Client: The target is a GAF domain-containing protein from Anaerolineae.

Target sequence: MSHTFLLNLMRVTHDVTRAERAFAVDLELNILGTLNITPEQVEAPYLACIRQALAEGTPIITDNYTMSIDPSKAPVTNKSFPKLRFVVILPVKDVGAVCLDQNLRGGVTTKDKVERLTQFIQHVLDNNKTELDEDELSALYQSF

Starting binder: MEEIKRRFERIMYKYDDEDLFEKLEDLYEEFREQIKDEEEREELEEIFRYFLRKAILRLWNKR

Structure prediction before any mutation:
């Protein structure tokens, strides 16, 4: 049940952000599914960022030359991601996380859009949804 | 290295969208091919990281 829910969140967030790659993990960091990335390509820096996002309960945004775009946050790892990546990690409280990844040449998902995704995820969790509601999905897509 | 910084600064001024990343990387690759000294290559990396971060923050805060 949580498996299907996370995979659906992965697919929706990947679609609205136009991210290049995506994957979903459970709370134990088992990879539940991927889009345009193999499990073997999920390197240690992604997992370190995911652990931090899960611990803080807030999104982690990073690039391939810094550990965090937010200057107020401590570095997530000592190693950079592969060059020219923009990475967004969305924690899903008590379920797992979604990681969205794209080439910087394609741009970035803006702060407002990440905040909108966070609000959407929280709303779905607050309503104890096991499935994504069609009307809520339509509203999300319209806001992107 | 001041000349290199000025070249990156011109790109930051000229481009205001996602084309910025391609132009920064193209310039970086141009200098990386020309510079053989290890110390100068390390300085080039620092300069490139600085401008990439500024570019990311600019686009991150749009809209």

Consultant: All structures and binding effects here are predictions from computer-built interfaces, not measurements.

Client: What happens with E to L at position 45, I to Y at 56 and R to S at 63?

Consultant: That is a predicted loss against the starting binder, our reference. I56, on the binder's third helix, nestles against target D63, I69, F86 and L104, whereas E45 and R63 make little contact. Tyrosine may be too bulky there, but the design has no reliable placement to check.

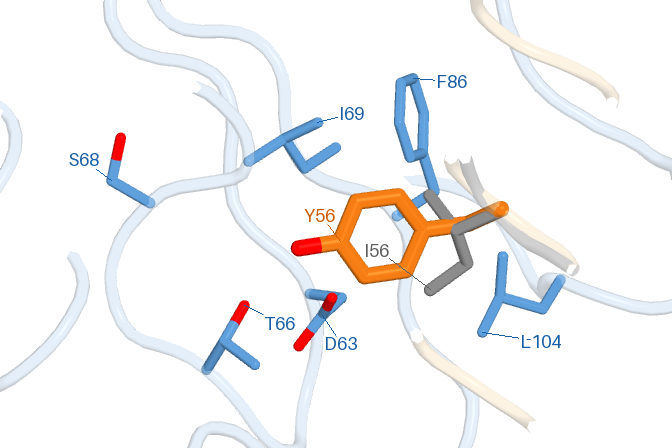
I to Y at 56, overlaid on the earlier pose near target D63, I69, F86 and L104, with old side chains gray, new ones orange and target residues blue. Here and below, any dashes link polar atoms that lie close in one sampled model; the description keeps to bonds found in a majority of the models.

Client: And E to Q at 25 with F to W at 48?

Consultant: It underperforms badly in silico. E25, on the second helix, lies against target L84 and forms a salt bridge with target R105, which neutral glutamine cannot do. F48 only grazes L84. With no dependable pose, either replacement could be responsible.

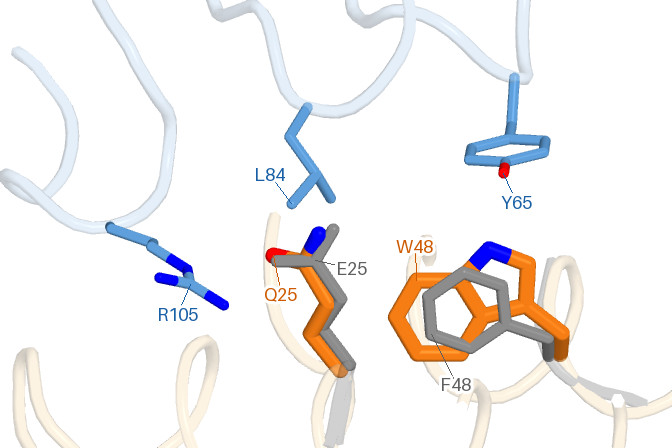
E to Q at 25 and F to W at 48, overlaid on the earlier pose near target Y65, L84 and R105.

Client: What about R to Q at 49 and W to Y at 60?

Consultant: A large predicted gain makes this the reference. Both sit on the third helix. Q49 meets target Y65, where arginine had no lasting contact. Y60 gives up target I69, F86 and T109 but keeps I61, T110, K111, V114 and the backbone hydrogen bond to K111. The smaller ring may fit more comfortably, though the credit cannot be divided.

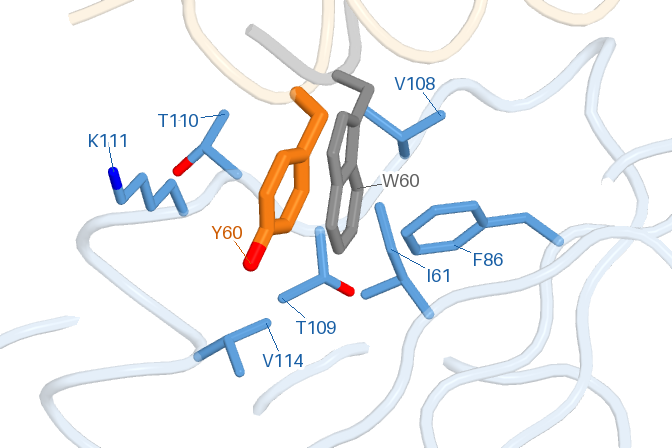
W to Y at 60, near target I61, F86, T110, K111 and V114.

Client: Suppose we take F to M at 21 and Y to E at 60?

Consultant: That is expected to hurt greatly, and no trustworthy pose emerges. Both interface rings disappear: F21, on the second helix, covers target L104 and V108, while Y60 covers target I61 and V114. Charged glutamate seems especially ill suited to such greasy neighbors.

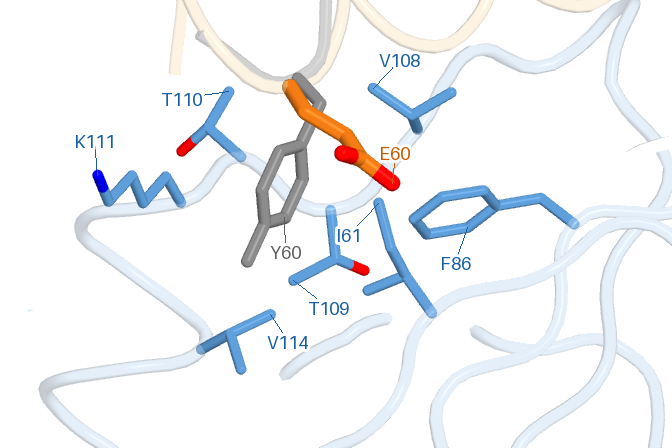
Y to E at 60, overlaid on the earlier pose near target I61, T110, K111 and V114.

Client: How does Q to G at 49 fare alone?

Consultant: It outperforms in silico and becomes the reference. The contact with target Y65 mostly fades, so the contacts do not explain the gain. Perhaps removing the side chain lets the helix settle better.

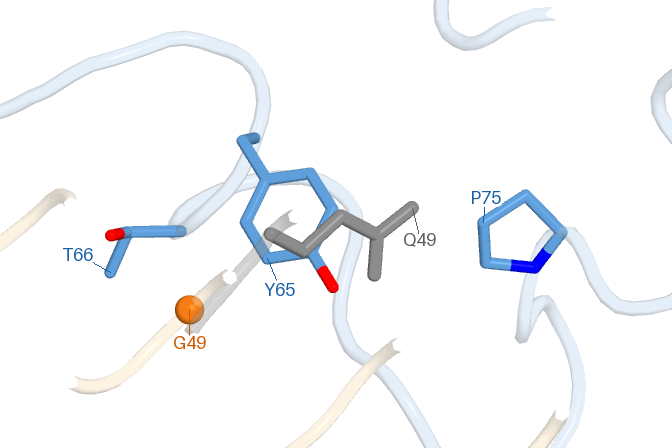
Q to G at 49, near target Y65, T66 and P75.

Client: And F to S at 21 with E to I at 33?

Consultant: This is a much poorer predicted binder. S21 hydrogen-bonds to the backbone of target L104 but loses the ring's contacts with target R105 and V108. Position 33 stays off the interface, so lost hydrophobic coverage is the likelier cause.

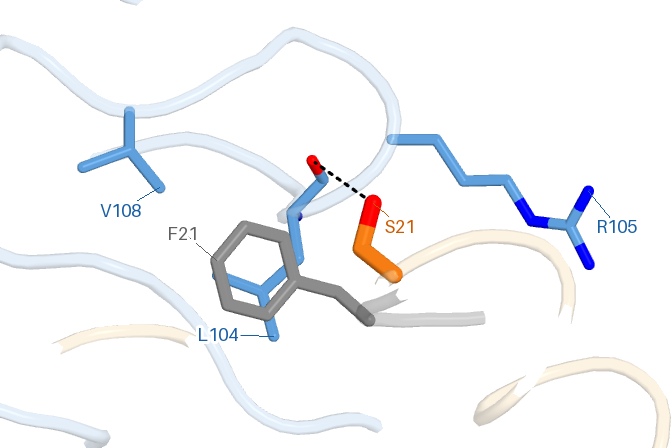
F to S at 21, near target L104, R105 and V108.

Client: What of L to V at 57 and R to Y at 63?

Consultant: The pair is predicted to impair binding. Shortening L57 removes a faint touch on target I61, while Y63, at the binder's tail, gains target T110. These small differences offer no clear explanation.

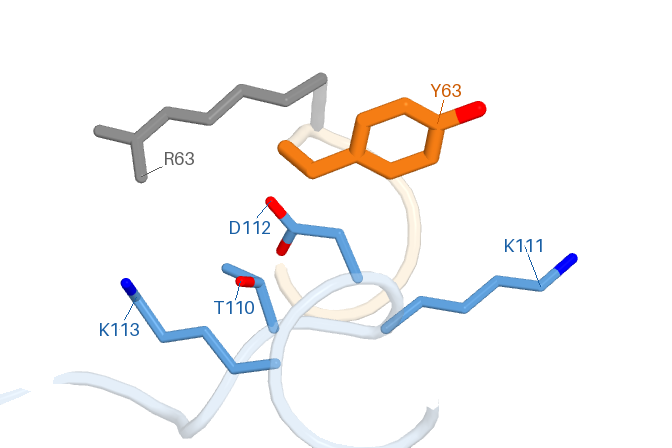
R to Y at 63, near target T110, K111 and D112.

Client: What does E to I at 25 do?

Consultant: It gives a predicted loss. Isoleucine touches target L84 and R105 but cannot pair with the arginine's charge. The binder shifts, its E29 takes up the salt bridge, and its E22, Y28 and L52 lose contacts. The acid at 25 apparently helps hold the binder in register.

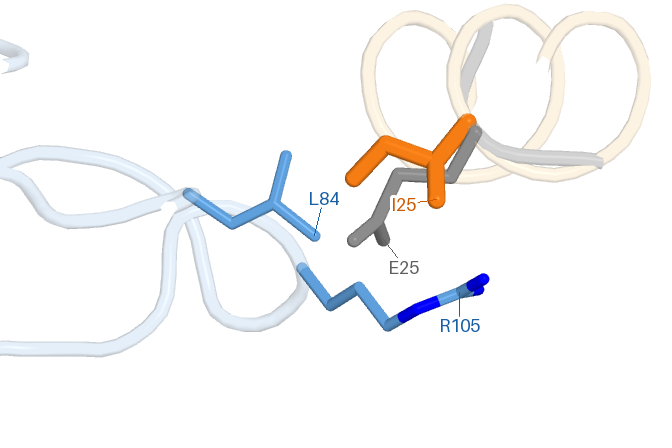
E to I at 25, near target L84 and R105, with the old binder overlaid on the new pose.

Client: Consider E to Q at 22, E to K at 45 and I to F at 56.

Consultant: The predicted loss is large, with no credible pose. In the reference, E22 touches target R105, E45 hydrogen-bonds to target Y65, and I56 fits against target D63, F86 and L104. A ring at 56 may again crowd the site, although two acids also go.

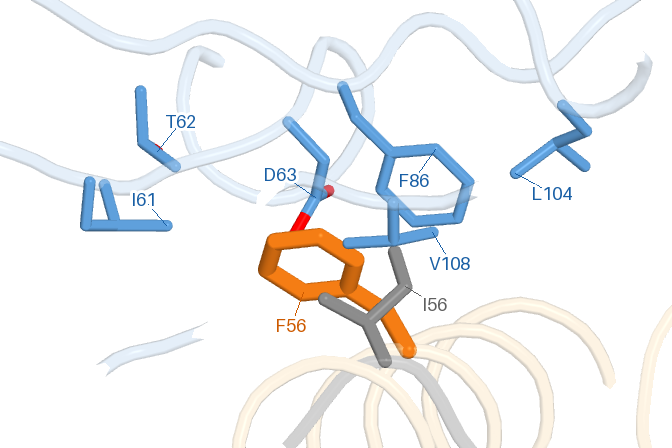
I to F at 56, near target D63, F86 and L104.

Client: And E to Q at 25 with R to Y at 63?

Consultant: It underperforms severely in silico and finds no convincing placement. R63 has no regular partner in the reference, whereas E25 pairs with target R105. Both designs containing Q25 fare very poorly, which points toward the missing charge without isolating it.

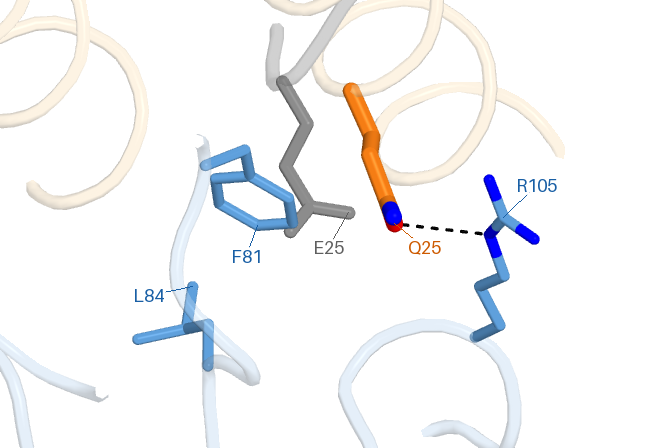
E to Q at 25, near target F81, L84 and R105.

Client: How about E to A at 25, E to D at 45 and L to V at 59?

Consultant: These are expected to hurt considerably. A25 loses target L84 and the salt bridge to R105, and the binder shifts much as with isoleucine. D45 trades hydrogen bonds to target Y65 for a salt bridge with K83, while V59 rests on target V108. The new contacts apparently cannot compensate.

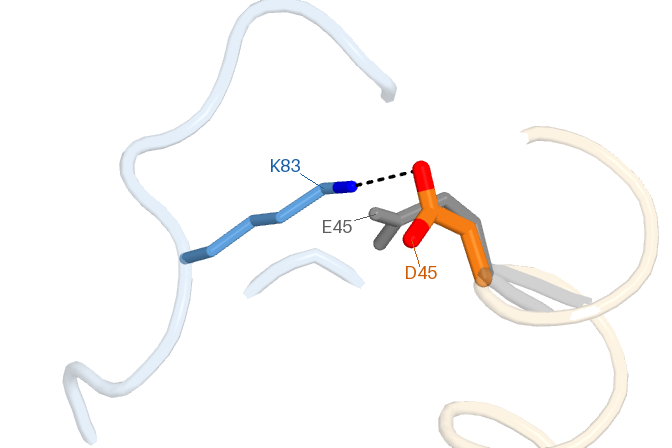
E to D at 45, near target K83, with the old binder overlaid on the new pose.

Client: What comes of R to Y at 41, L to F at 52 and N to E at 61?

Consultant: A poorer predicted binder. On the third helix, F52 keeps leucine's target partners Y65, L84 and L104 and adds D63, while positions 41 and 61 lose only glancing contacts. However, binder Y28 leaves target F81, and E45 loses its backbone bond to Y65. The larger ring may displace its neighbors.

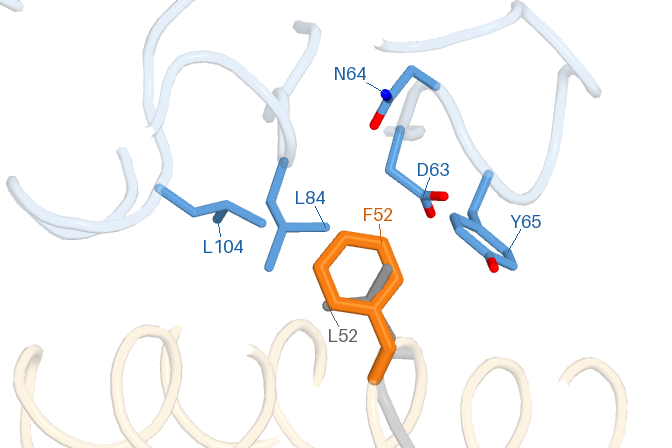
L to F at 52, near target D63, Y65, L84 and L104.

Client: And E to K at 29, F to Y at 48 and R to S at 63?

Consultant: They are predicted to impair binding. K29 rests on target F81 but brings positive charge near target R105. Y48 keeps target Y65 yet loses L84, and S63 just brushes target D112. Repulsion and lost packing are both plausible causes.

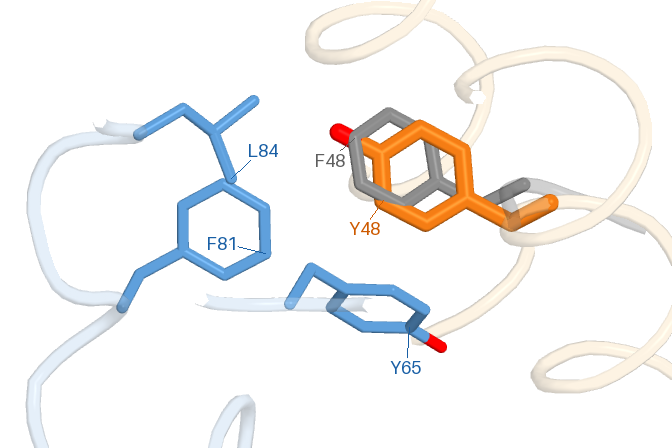
F to Y at 48, near target Y65, F81 and L84.

Client: What about Y to F at 28, R to Y at 32 and E to Y at 45?

Consultant: This is a better predicted binder and becomes the reference. F28, on the second helix, stays against target F81. Y32 gives up arginine's hydrogen bonds to the backbone of target P75, V76 and N78. Y45 retains only the backbone bond to target Y65. Those lost bonds seem dispensable, but the contacts leave the gain unexplained.

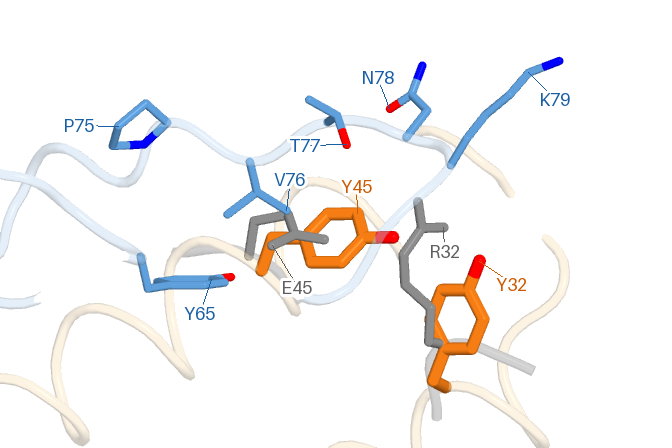
E to Y at 45 and R to Y at 32, near target Y65, P75, V76 and N78.

Client: Take E to I at 25, E to Q at 46 and L to I at 52.

Consultant: That underperforms in silico. I25 again forfeits the salt bridge with target R105, I52 swaps target Y65 for L104, and Q46 skims the target loop around P75. Since I25 alone gave a predicted loss, it probably contributes here.

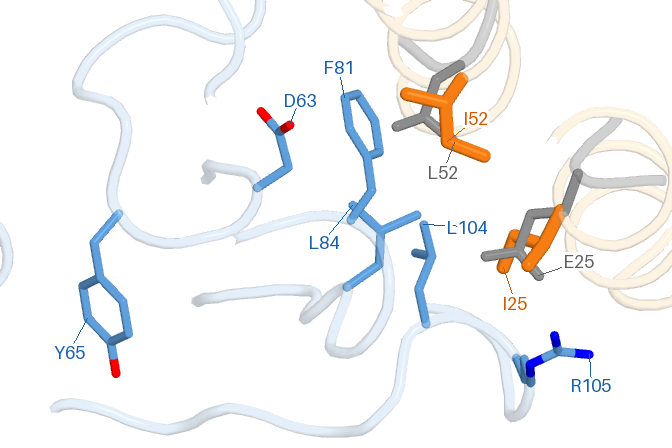
L to I at 52 and E to I at 25, near target Y65, L84, L104 and R105.

Client: And L to S at 59?

Consultant: It is expected to hurt. Leucine only grazes target V108 and T110, serine still meets V108, and binder D26 gains a salt bridge with target R105, so the contacts give no clear reason. Serine's weaker preference for helices might matter.

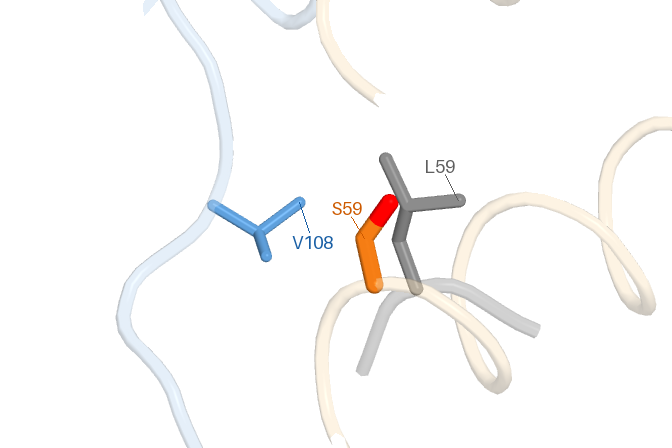
L to S at 59, near target V108.

Client: Which design is best overall?

Consultant: The one carrying F28, Y32, Y45, G49 and Y60. It is a far better predicted binder than the start, with a confidently modelled interface.

Final sequence: MEEIKRRFERIMYKYDDEDLFEKLEDLFEEFYEQIKDEEEREELYEIFGYFLRKAILRLYNKR

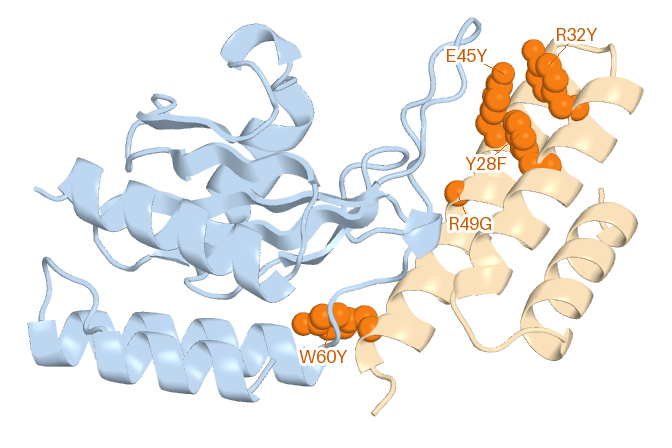
The final complex, with the target pale blue, the binder pale orange and side chains that differ from the start as orange spheres.

Client: What does this target want from a binder?

Consultant: On the binder's second helix, the predictions favor an aromatic ring at 21 over target L104 and V108, glutamate at 25 pairing with target R105, and a ring at 28 against target F81. On the third, they favor F48 and L52 against target Y65 and L84, glycine over glutamine at 49, leucine over serine at 59, and compact, hydrophobic I56 by target F86 and L104. Y60 suits target I61 and V114, with its backbone bonded to K111.

They disfavor removing the charge at 25. More tentatively, since these replacements come in combinations, they disfavor rings at 52 or 56, a small polar residue at 21, an acid at 60 and positive charge near target R105.